Side-chain swaps in a minibinder against a Pseudomonas antitoxin

The starting design is a 73-residue minibinder with three helices, set against an antitoxin Xre/MbcA/ParS toxin-binding domain-containing protein from Pseudomonas. Every structure and effect described here comes from prediction, and nothing has been measured in the lab.

Target: MVVALGEELKVTPVKPSAILAGVRIENLSHLELVFLVKKGFALEALNEMLNVSELYSSKKILTRIMGKSIRTLKRHVLQRGPLLLNEYQSAVALQYALVLEHASLAFGNQRLAENWLKKPCNQFEGEIPLELIDNFWGYRLITDYLERVISGVYQ

Starting design: DEEKEKIYKELEELYEERKRLYKKLGKKGKNKKANKEVAIYPGLLFDDNDPDYVAIKKYFQRKYREIQEKLKQ

Predicted starting complex, target first:
């Protein structure tokens, strides 16, 4: 009977942060981001976001974010249905999403970003960037570096 | 614009195809009760070494990267 006249075609999210959050976040204020993180992201959305990356789709990253074994997570999703991340888990998940986005921009594509993330980095005293993301100061160190790469300054 | 709308529709179709493939793979086992969950949480419910799971995952990730390249605007 009625067609949804004039309605825009559905826009499926492509950025890791949009996949995770279910909304585009680039225009949100920092305070709006705080409230979004406090509500928490869906485990389904986290899983979707991690799966866009070969590097992130290992079970290691999921268990690190969730702080639970794969066996425990399997049991919960099979018994209780949809799960919501808590505030801490959601904040860390967002850090992973944003790092992947920024590194992809800095190095040109996601494959190059993943290669950089998994290798020791001289700028970080030989630390592997992937291993630093779940700490806020590691996230800051990475994003500050990536911004310098994007700007092309100090090359 | 019209070309970006086609690319977003391609992405939507890719996600639906992945769901179908994981559901089909899940039906091979006797654990039919997890049919919905395997489409949502394939990384939790399939063995990382299952060659069919790995093939679907790599296929999706490759196509996703291709779509990312098309959308660089």
């Amino acid at each position: 009977m009625v067609v949804a006249l004039g309605e825009e075609l559905k826009v499926t999210p492509v950025k890791p942060s949009a996949i995770l959050a279910g909304v585009r976040i680039e225009n949100l204020s920092h305070l709006e981001l705080v409230f979004l993180v406090k509500k928490g992201f869906a485990l389904e959305a986290l899983n979707e976001m991690l799966n866009v990356s070969e590097l992130y789709s290992s079970k290691k990253i999921l268990t690190r974010i969730m702080g639970k074994s794969i066996r425990t997570l399997k049991r919960h999703v099979l018994q209780r249905g949809p799960l919501l991340l808590n505030e801490y888990q959601s904040a860390v998940a967002l850090q992973y999403a944003l790092v992947l986005e920024h590194a992809s921009l800095a190095f040109g594509n996601q494959r190059l970003a993943e290669n950089w993330l998994k290798k020791p980095c001289n700028q970080f005293e030989g630390e592997i960037p992937l291993e630093l993301i779940d700490n806020f100061w590691g996230y800051r160190l990475i994003t500050d570096y990536l911004e310098r790469v994007i700007s092309g300054v100090y090359q | 614009d019209e070309e970006k709308e086609k690319i977003y529709k391609e992405l939507e179709e890719l996600y639906e195809e992945r769901k179908r493939l994981y559901k089909k793979l899940g039906k091979k086992g006797k654990n039919k009760k997890a049919n919905k969950e395997v489409a949502i949480y394939p990384g939790l419910l399939f063995d990382d070494n299952d060659p069919d799971y790995v093939a679907i995952k790599k296929y999706f990730q490759r196509k996703y990267r291709e779509i990312q390249e098309k959308l660089k605007q």

The binder's first helix lies along the target's V11, T12 and V14. The end of its second helix and the following loop cover a largely hydrophobic patch that includes the target's L73, V77 and L78, while the loop backbone hydrogen-bonds to target K59. Its third helix runs past the target's N51 to S57 and on to G108, Q110 and R111. All swaps are in the binder.

The first mutant combines R18S, P42M and K57Q. Helix 1 residue R18 grazes the target's E48 and N51, loop residue P42 grazes its N51, and helix 3 residue K57 grazes its S57. This variant is thought to leave the binder far less able to bind the target. No reliable pose emerges. Such light contacts do not explain the loss, though the proline may help shape the loop.

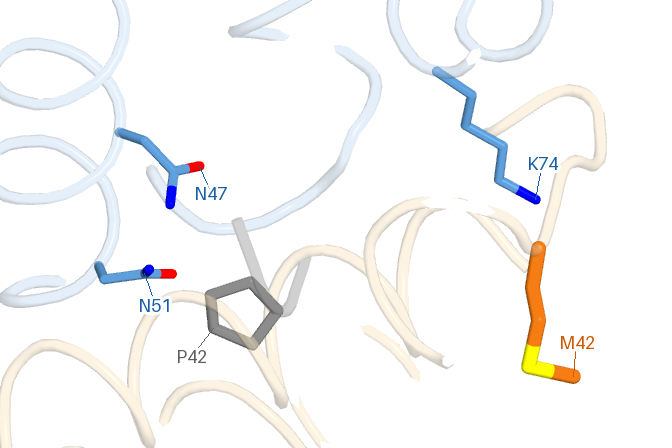
P42M overlaid on the earlier pose near target N47, N51 and K74, with the old side chain gray, the new one orange and target residues blue. Here and below, any dashes link polar atoms that lie close in one sampled model; the discussion ignores those that don't recur across predictions.

The next mutant pairs L44F with Q68L. Loop residue L44 rests on the target's L62, I70, L73 and V77, and Q68 in helix 3 hydrogen-bonds to target Q110. It should bind about as avidly as the best design so far, still the starting design, and is set aside. F44 gives up target I70 but reaches L43, N47 and K74, while L68 packs against target Q110. The patch seems to have room for a ring, although the two effects could be cancelling.

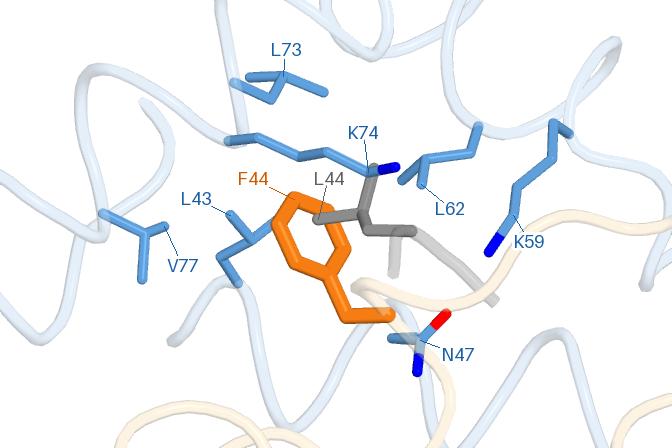
L44F among target L43, N47, L62, L73, K74 and V77.

Q61D changes a helix 3 glutamine that hydrogen-bonds to target S57 and the backbone of N51 and S53, and lies against E54. The prediction is a far worse binder, with no dependable placement on the target. Aspartate is shorter, cannot donate hydrogen bonds as the amide does, and brings negative charge close to target E54, all of which probably count against it.

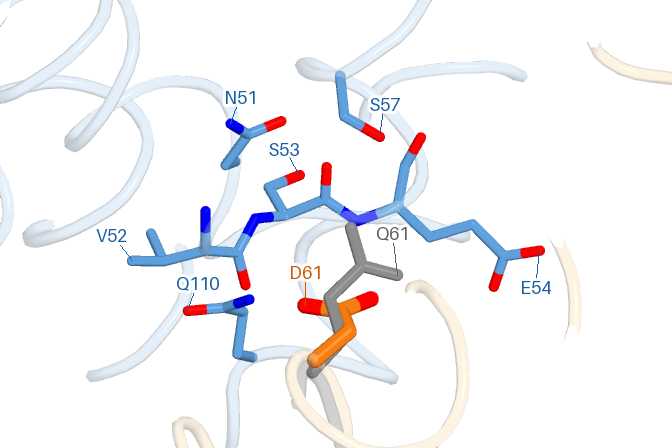
Q61D overlaid on the earlier pose beside target N51, S53, E54 and S57.

D48M replaces a loop aspartate that lies against target K59. The swap is thought to leave the binder much less able to bind, and the model cannot dock it with confidence. An acid suits the neighboring lysine, so losing the charge is a likely cause. The aspartate may also steady the loop.

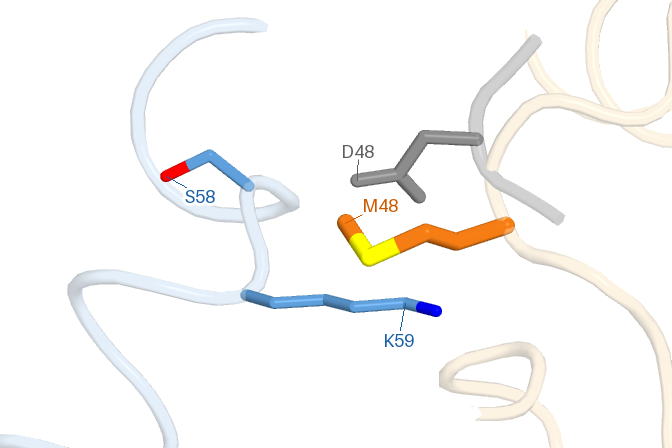
D48M overlaid on the earlier pose beside target S58 and K59.

E5Q removes a charge from helix 1, at a position with no lasting target contact. The binder with E5Q should bind about as avidly as the best design so far, and the swap is not kept. Q5 also stays clear of the target, which probably explains the indifference.

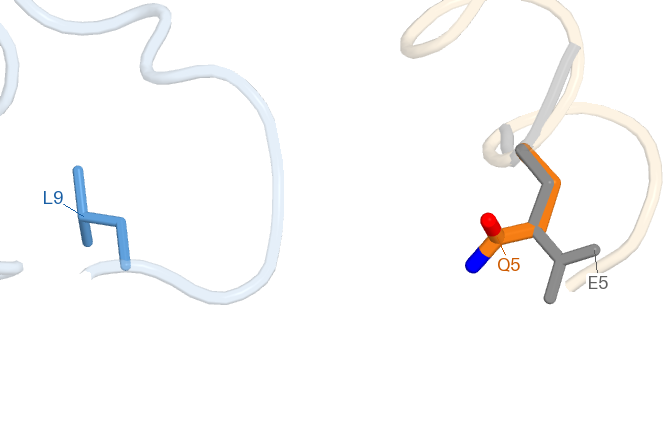
E5Q with target L9.

Y41L alters a loop tyrosine that packs against the target's L43, E44, N47 and V77. The prediction is essentially no change in binding, so the tyrosine stays. Leucine touches the same residues, suggesting that hydrophobic bulk matters more here than the ring or its hydroxyl.

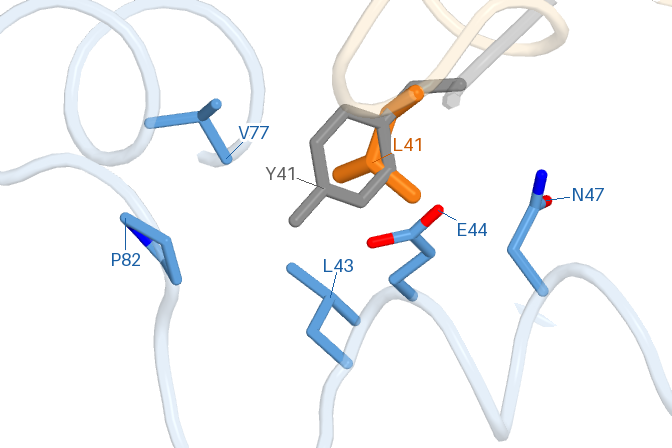
Y41L among target L43, E44, N47 and V77.

R65Y replaces a helix 3 arginine that sits close to another positive charge, target R111. This variant is thought to leave the binder better able to bind, and it becomes the best design so far. Y65 packs against the target's Q110, R111 and E114, and hydrogen-bonds to E114 and the backbone of E54. The gain probably comes from relieving repulsion and filling the site with a ring that carries a polar tip. Elsewhere, binder Y15 gains a hydrogen bond to target E48, and binder K57 gains one to target S57.

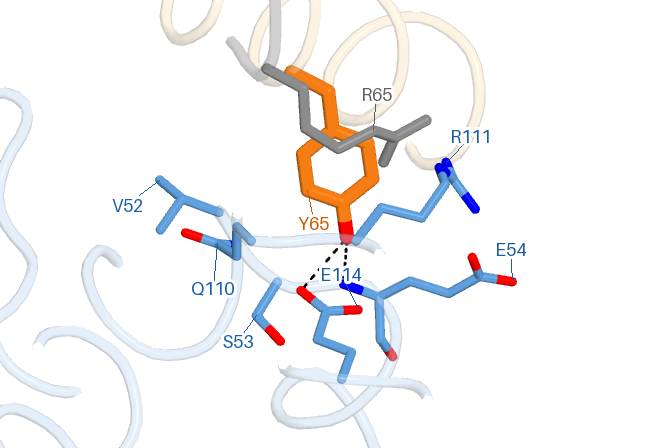
R65Y beside target E54, Q110, R111 and E114.

E37D and L71T come together. E37 in helix 2 lies against target L78, and L71 in helix 3 against target V14. This mutant should bind far less avidly than the best design so far. D37 scarcely reaches target L78, while T71 still touches V14. Binder I40 loses its backbone hydrogen bond to target N47, and binder L44 leaves target V77. Smaller side chains may cover the hydrophobic surfaces less well, but neither swap can be blamed alone.

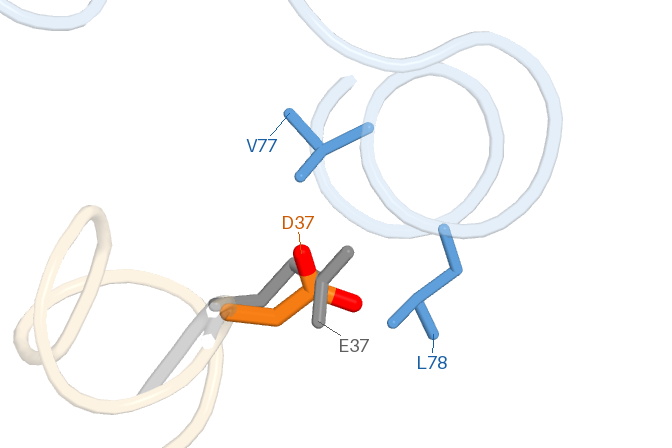
E37D beside target V77 and L78.

I40G removes a helix 2 side chain that packs against target E44, at a position whose backbone hydrogen-bonds to target N47. The model gives a worse binder. G40 only brushes those residues, and neighboring binder Y41 also loses target N47. Glycine offers almost no packing surface and may loosen the helix just where it leads into the binding loop.

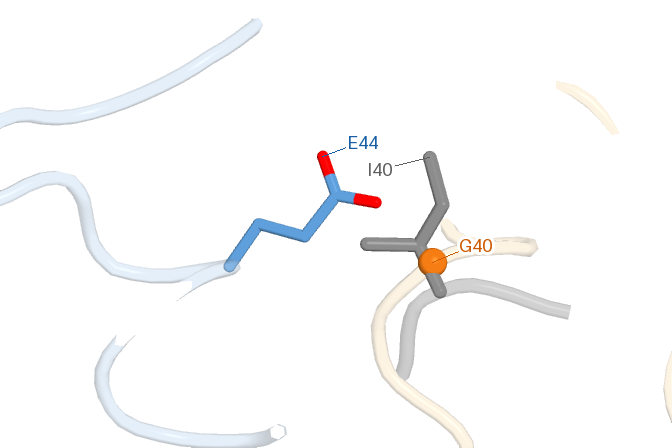
I40G beside target E44.

Y15M and K72S change opposite ends of the binder. Y15 in helix 1 touches target T12 and hydrogen-bonds to E48, while K72 in helix 3 touches target N109 and hydrogen-bonds to the backbone of G108. The pair is thought to leave the binder less able to bind. M15 hardly meets target E48, and S72 has no lasting contact. Methionine lacks the hydroxyl and serine lacks the reach, so either could contribute.

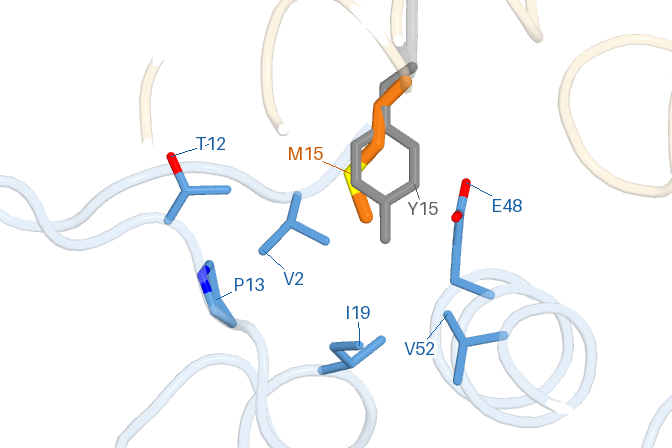
Y15M near target T12, P13 and E48.

Another mutant carries L21K, K23E and G43S. L21 and K23 in helix 1 make no consistent target contact, and the backbone of loop residue G43 hydrogen-bonds to target K59. It should bind less avidly than the best design so far. S43 keeps that bond and adds one to target N47, but binder I40 loses its own bond to N47 and binder Y15 leaves target E48. K21 and E23 remain off the interface, so any harm from them would probably be indirect, perhaps through helix packing.

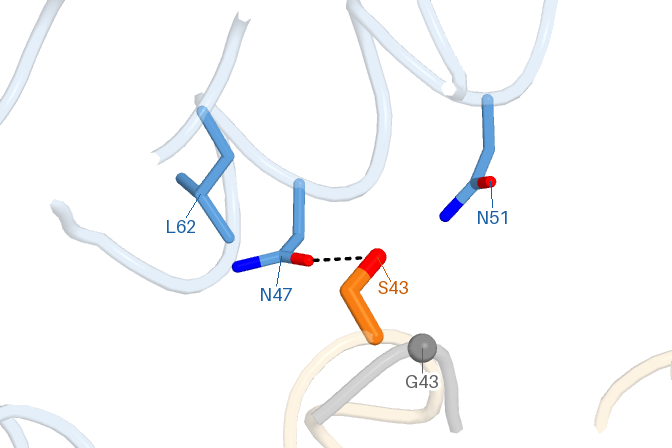
G43S near target N47, N51 and L62.

D48E lengthens the loop acid, which in the best design so far forms a salt bridge with target K59. No real change in binding is predicted, and aspartate is retained. Binder E48 still lies against target K59, though without the salt bridge. Set beside D48M, this suggests that a nearby negative charge matters more than exact pairing.

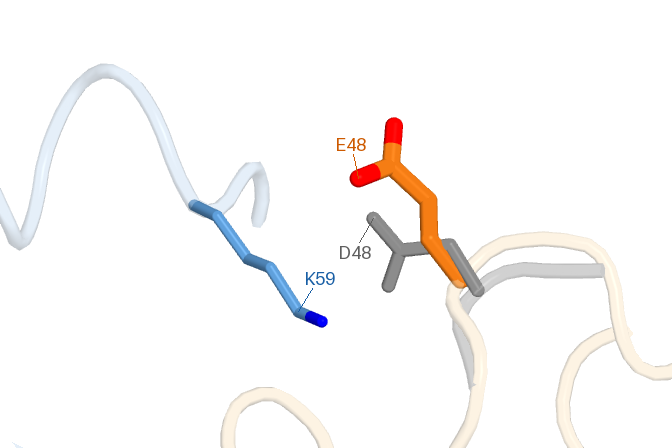
D48E beside target K59.

K57I, F60W and L71E all fall in helix 3. K57 hydrogen-bonds to target S57, F60 rests on target V52, and L71 on target V14. This variant is thought to leave the binder far less able to bind, and no trustworthy pose is found. Isoleucine cannot make the side-chain hydrogen bond, tryptophan may be too large, and glutamate puts charge against a hydrophobic partner. Their shares in the loss are unknown.

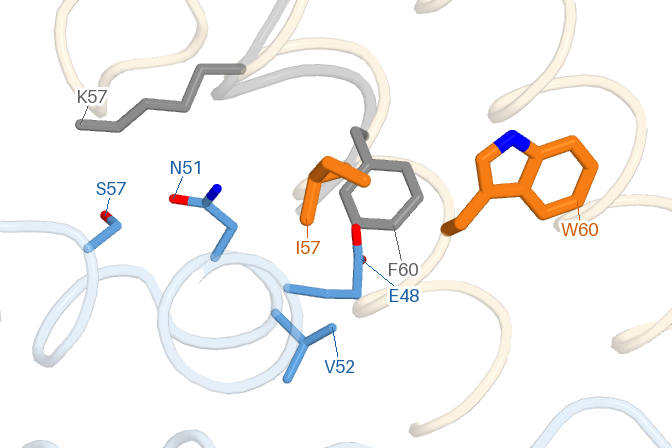
F60W and K57I overlaid on the earlier pose near target E48, N51, V52 and S57.

G43S appears again, now with D1S and Y59A. The G43 backbone bonds to target K59, while D1 at the binder's N terminus and Y59 in helix 3 have no regular target contact. This mutant should bind more avidly than the best design so far, and all three swaps are carried forward. The contacts do not show why. S43 keeps the backbone bond, S1 and A59 stay off the target, and some interactions with target N47 and K59 drop out. Since G43S occurs in both a predicted loss and a predicted gain, its companions seem to matter.

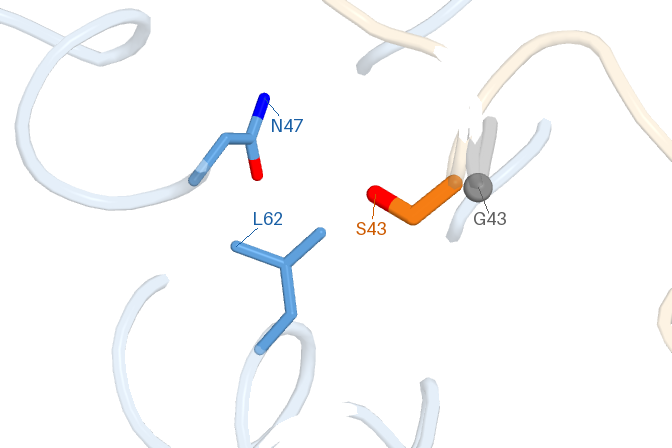
G43S near target N47 and L62.

V38A, P42G and Q61F are made together. V38 in helix 2 has no stable target contact, loop residue P42 brushes target N51, and Q61 hydrogen-bonds to the target's N51, S53 and S57. The prediction is a worse binder. A38 and G42 sit clear of the target, and F61 packs against its V52, S53 and E54 without hydrogen bonds. As with Q61D, losing the amide is a plausible cause, though a more flexible loop could contribute.

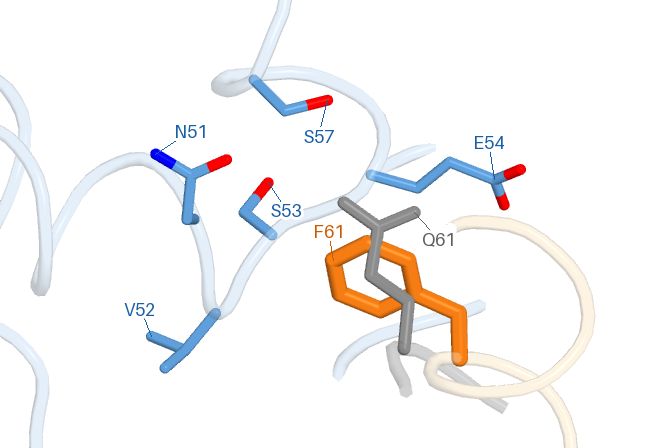
Q61F beside target N51, V52, S53, E54 and S57.

K30L is paired with Y64F. K30, in the loop before helix 2, makes no persistent target contact. Y64 in helix 3 packs against the target's V14 and V52 and hydrogen-bonds to the V14 backbone. This variant is thought to leave the binder better able to bind, and both swaps are kept. F64 retains the packing without the hydrogen bond. L30 stays off the target, but nearby binder K33 now touches target L78 and bonds to its backbone, and binder I40 regains its bond to target N47. A plain ring may suit the valines, or L30 may reposition helix 2.

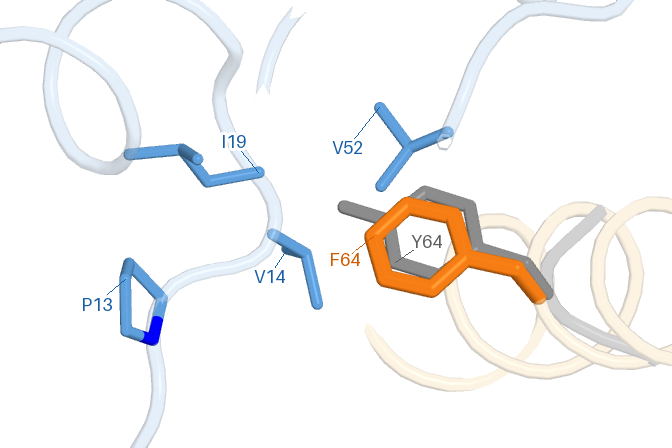
Y64F among target P13, V14, I19 and V52.

The best design overall carries D1S, K30L, G43S, Y59A, Y64F and R65Y. It is predicted to bind far better than the starting design, with a confidently modelled interface.

Final design: SEEKEKIYKELEELYEERKRLYKKLGKKGLNKKANKEVAIYPSLLFDDNDPDYVAIKKAFQRKFYEIQEKLKQ

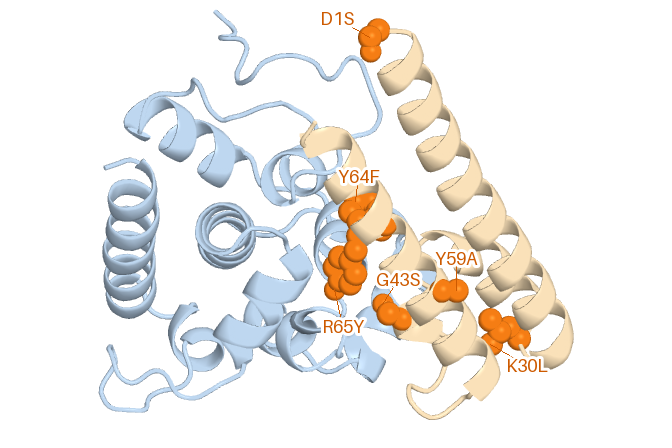
The final complex, with the target pale blue, the binder pale orange and side chains that differ from the start as orange spheres.

The predictions favor a binder that covers the target's hydrophobic surfaces and meets the polar groups between them. The clearest support comes from single swaps: tyrosine at binder position 65 beside target R111 and E114, glutamine at 61 for the target's N51 to S57 stretch, an acid at 48 next to target K59, and isoleucine over glycine at 40. Binder positions 41 and 44 appear to accept either aliphatic or aromatic bulk. Combined swaps give weaker support for keeping binder Y15, E37, P42, K57, F60, L71 and K72, and for an aromatic ring at 64 that needs no hydroxyl. The changes to avoid, on these predictions, are positive charge facing target R111, aspartate at binder position 61, loss of the acid at 48, and trimming side chains that pack against the target.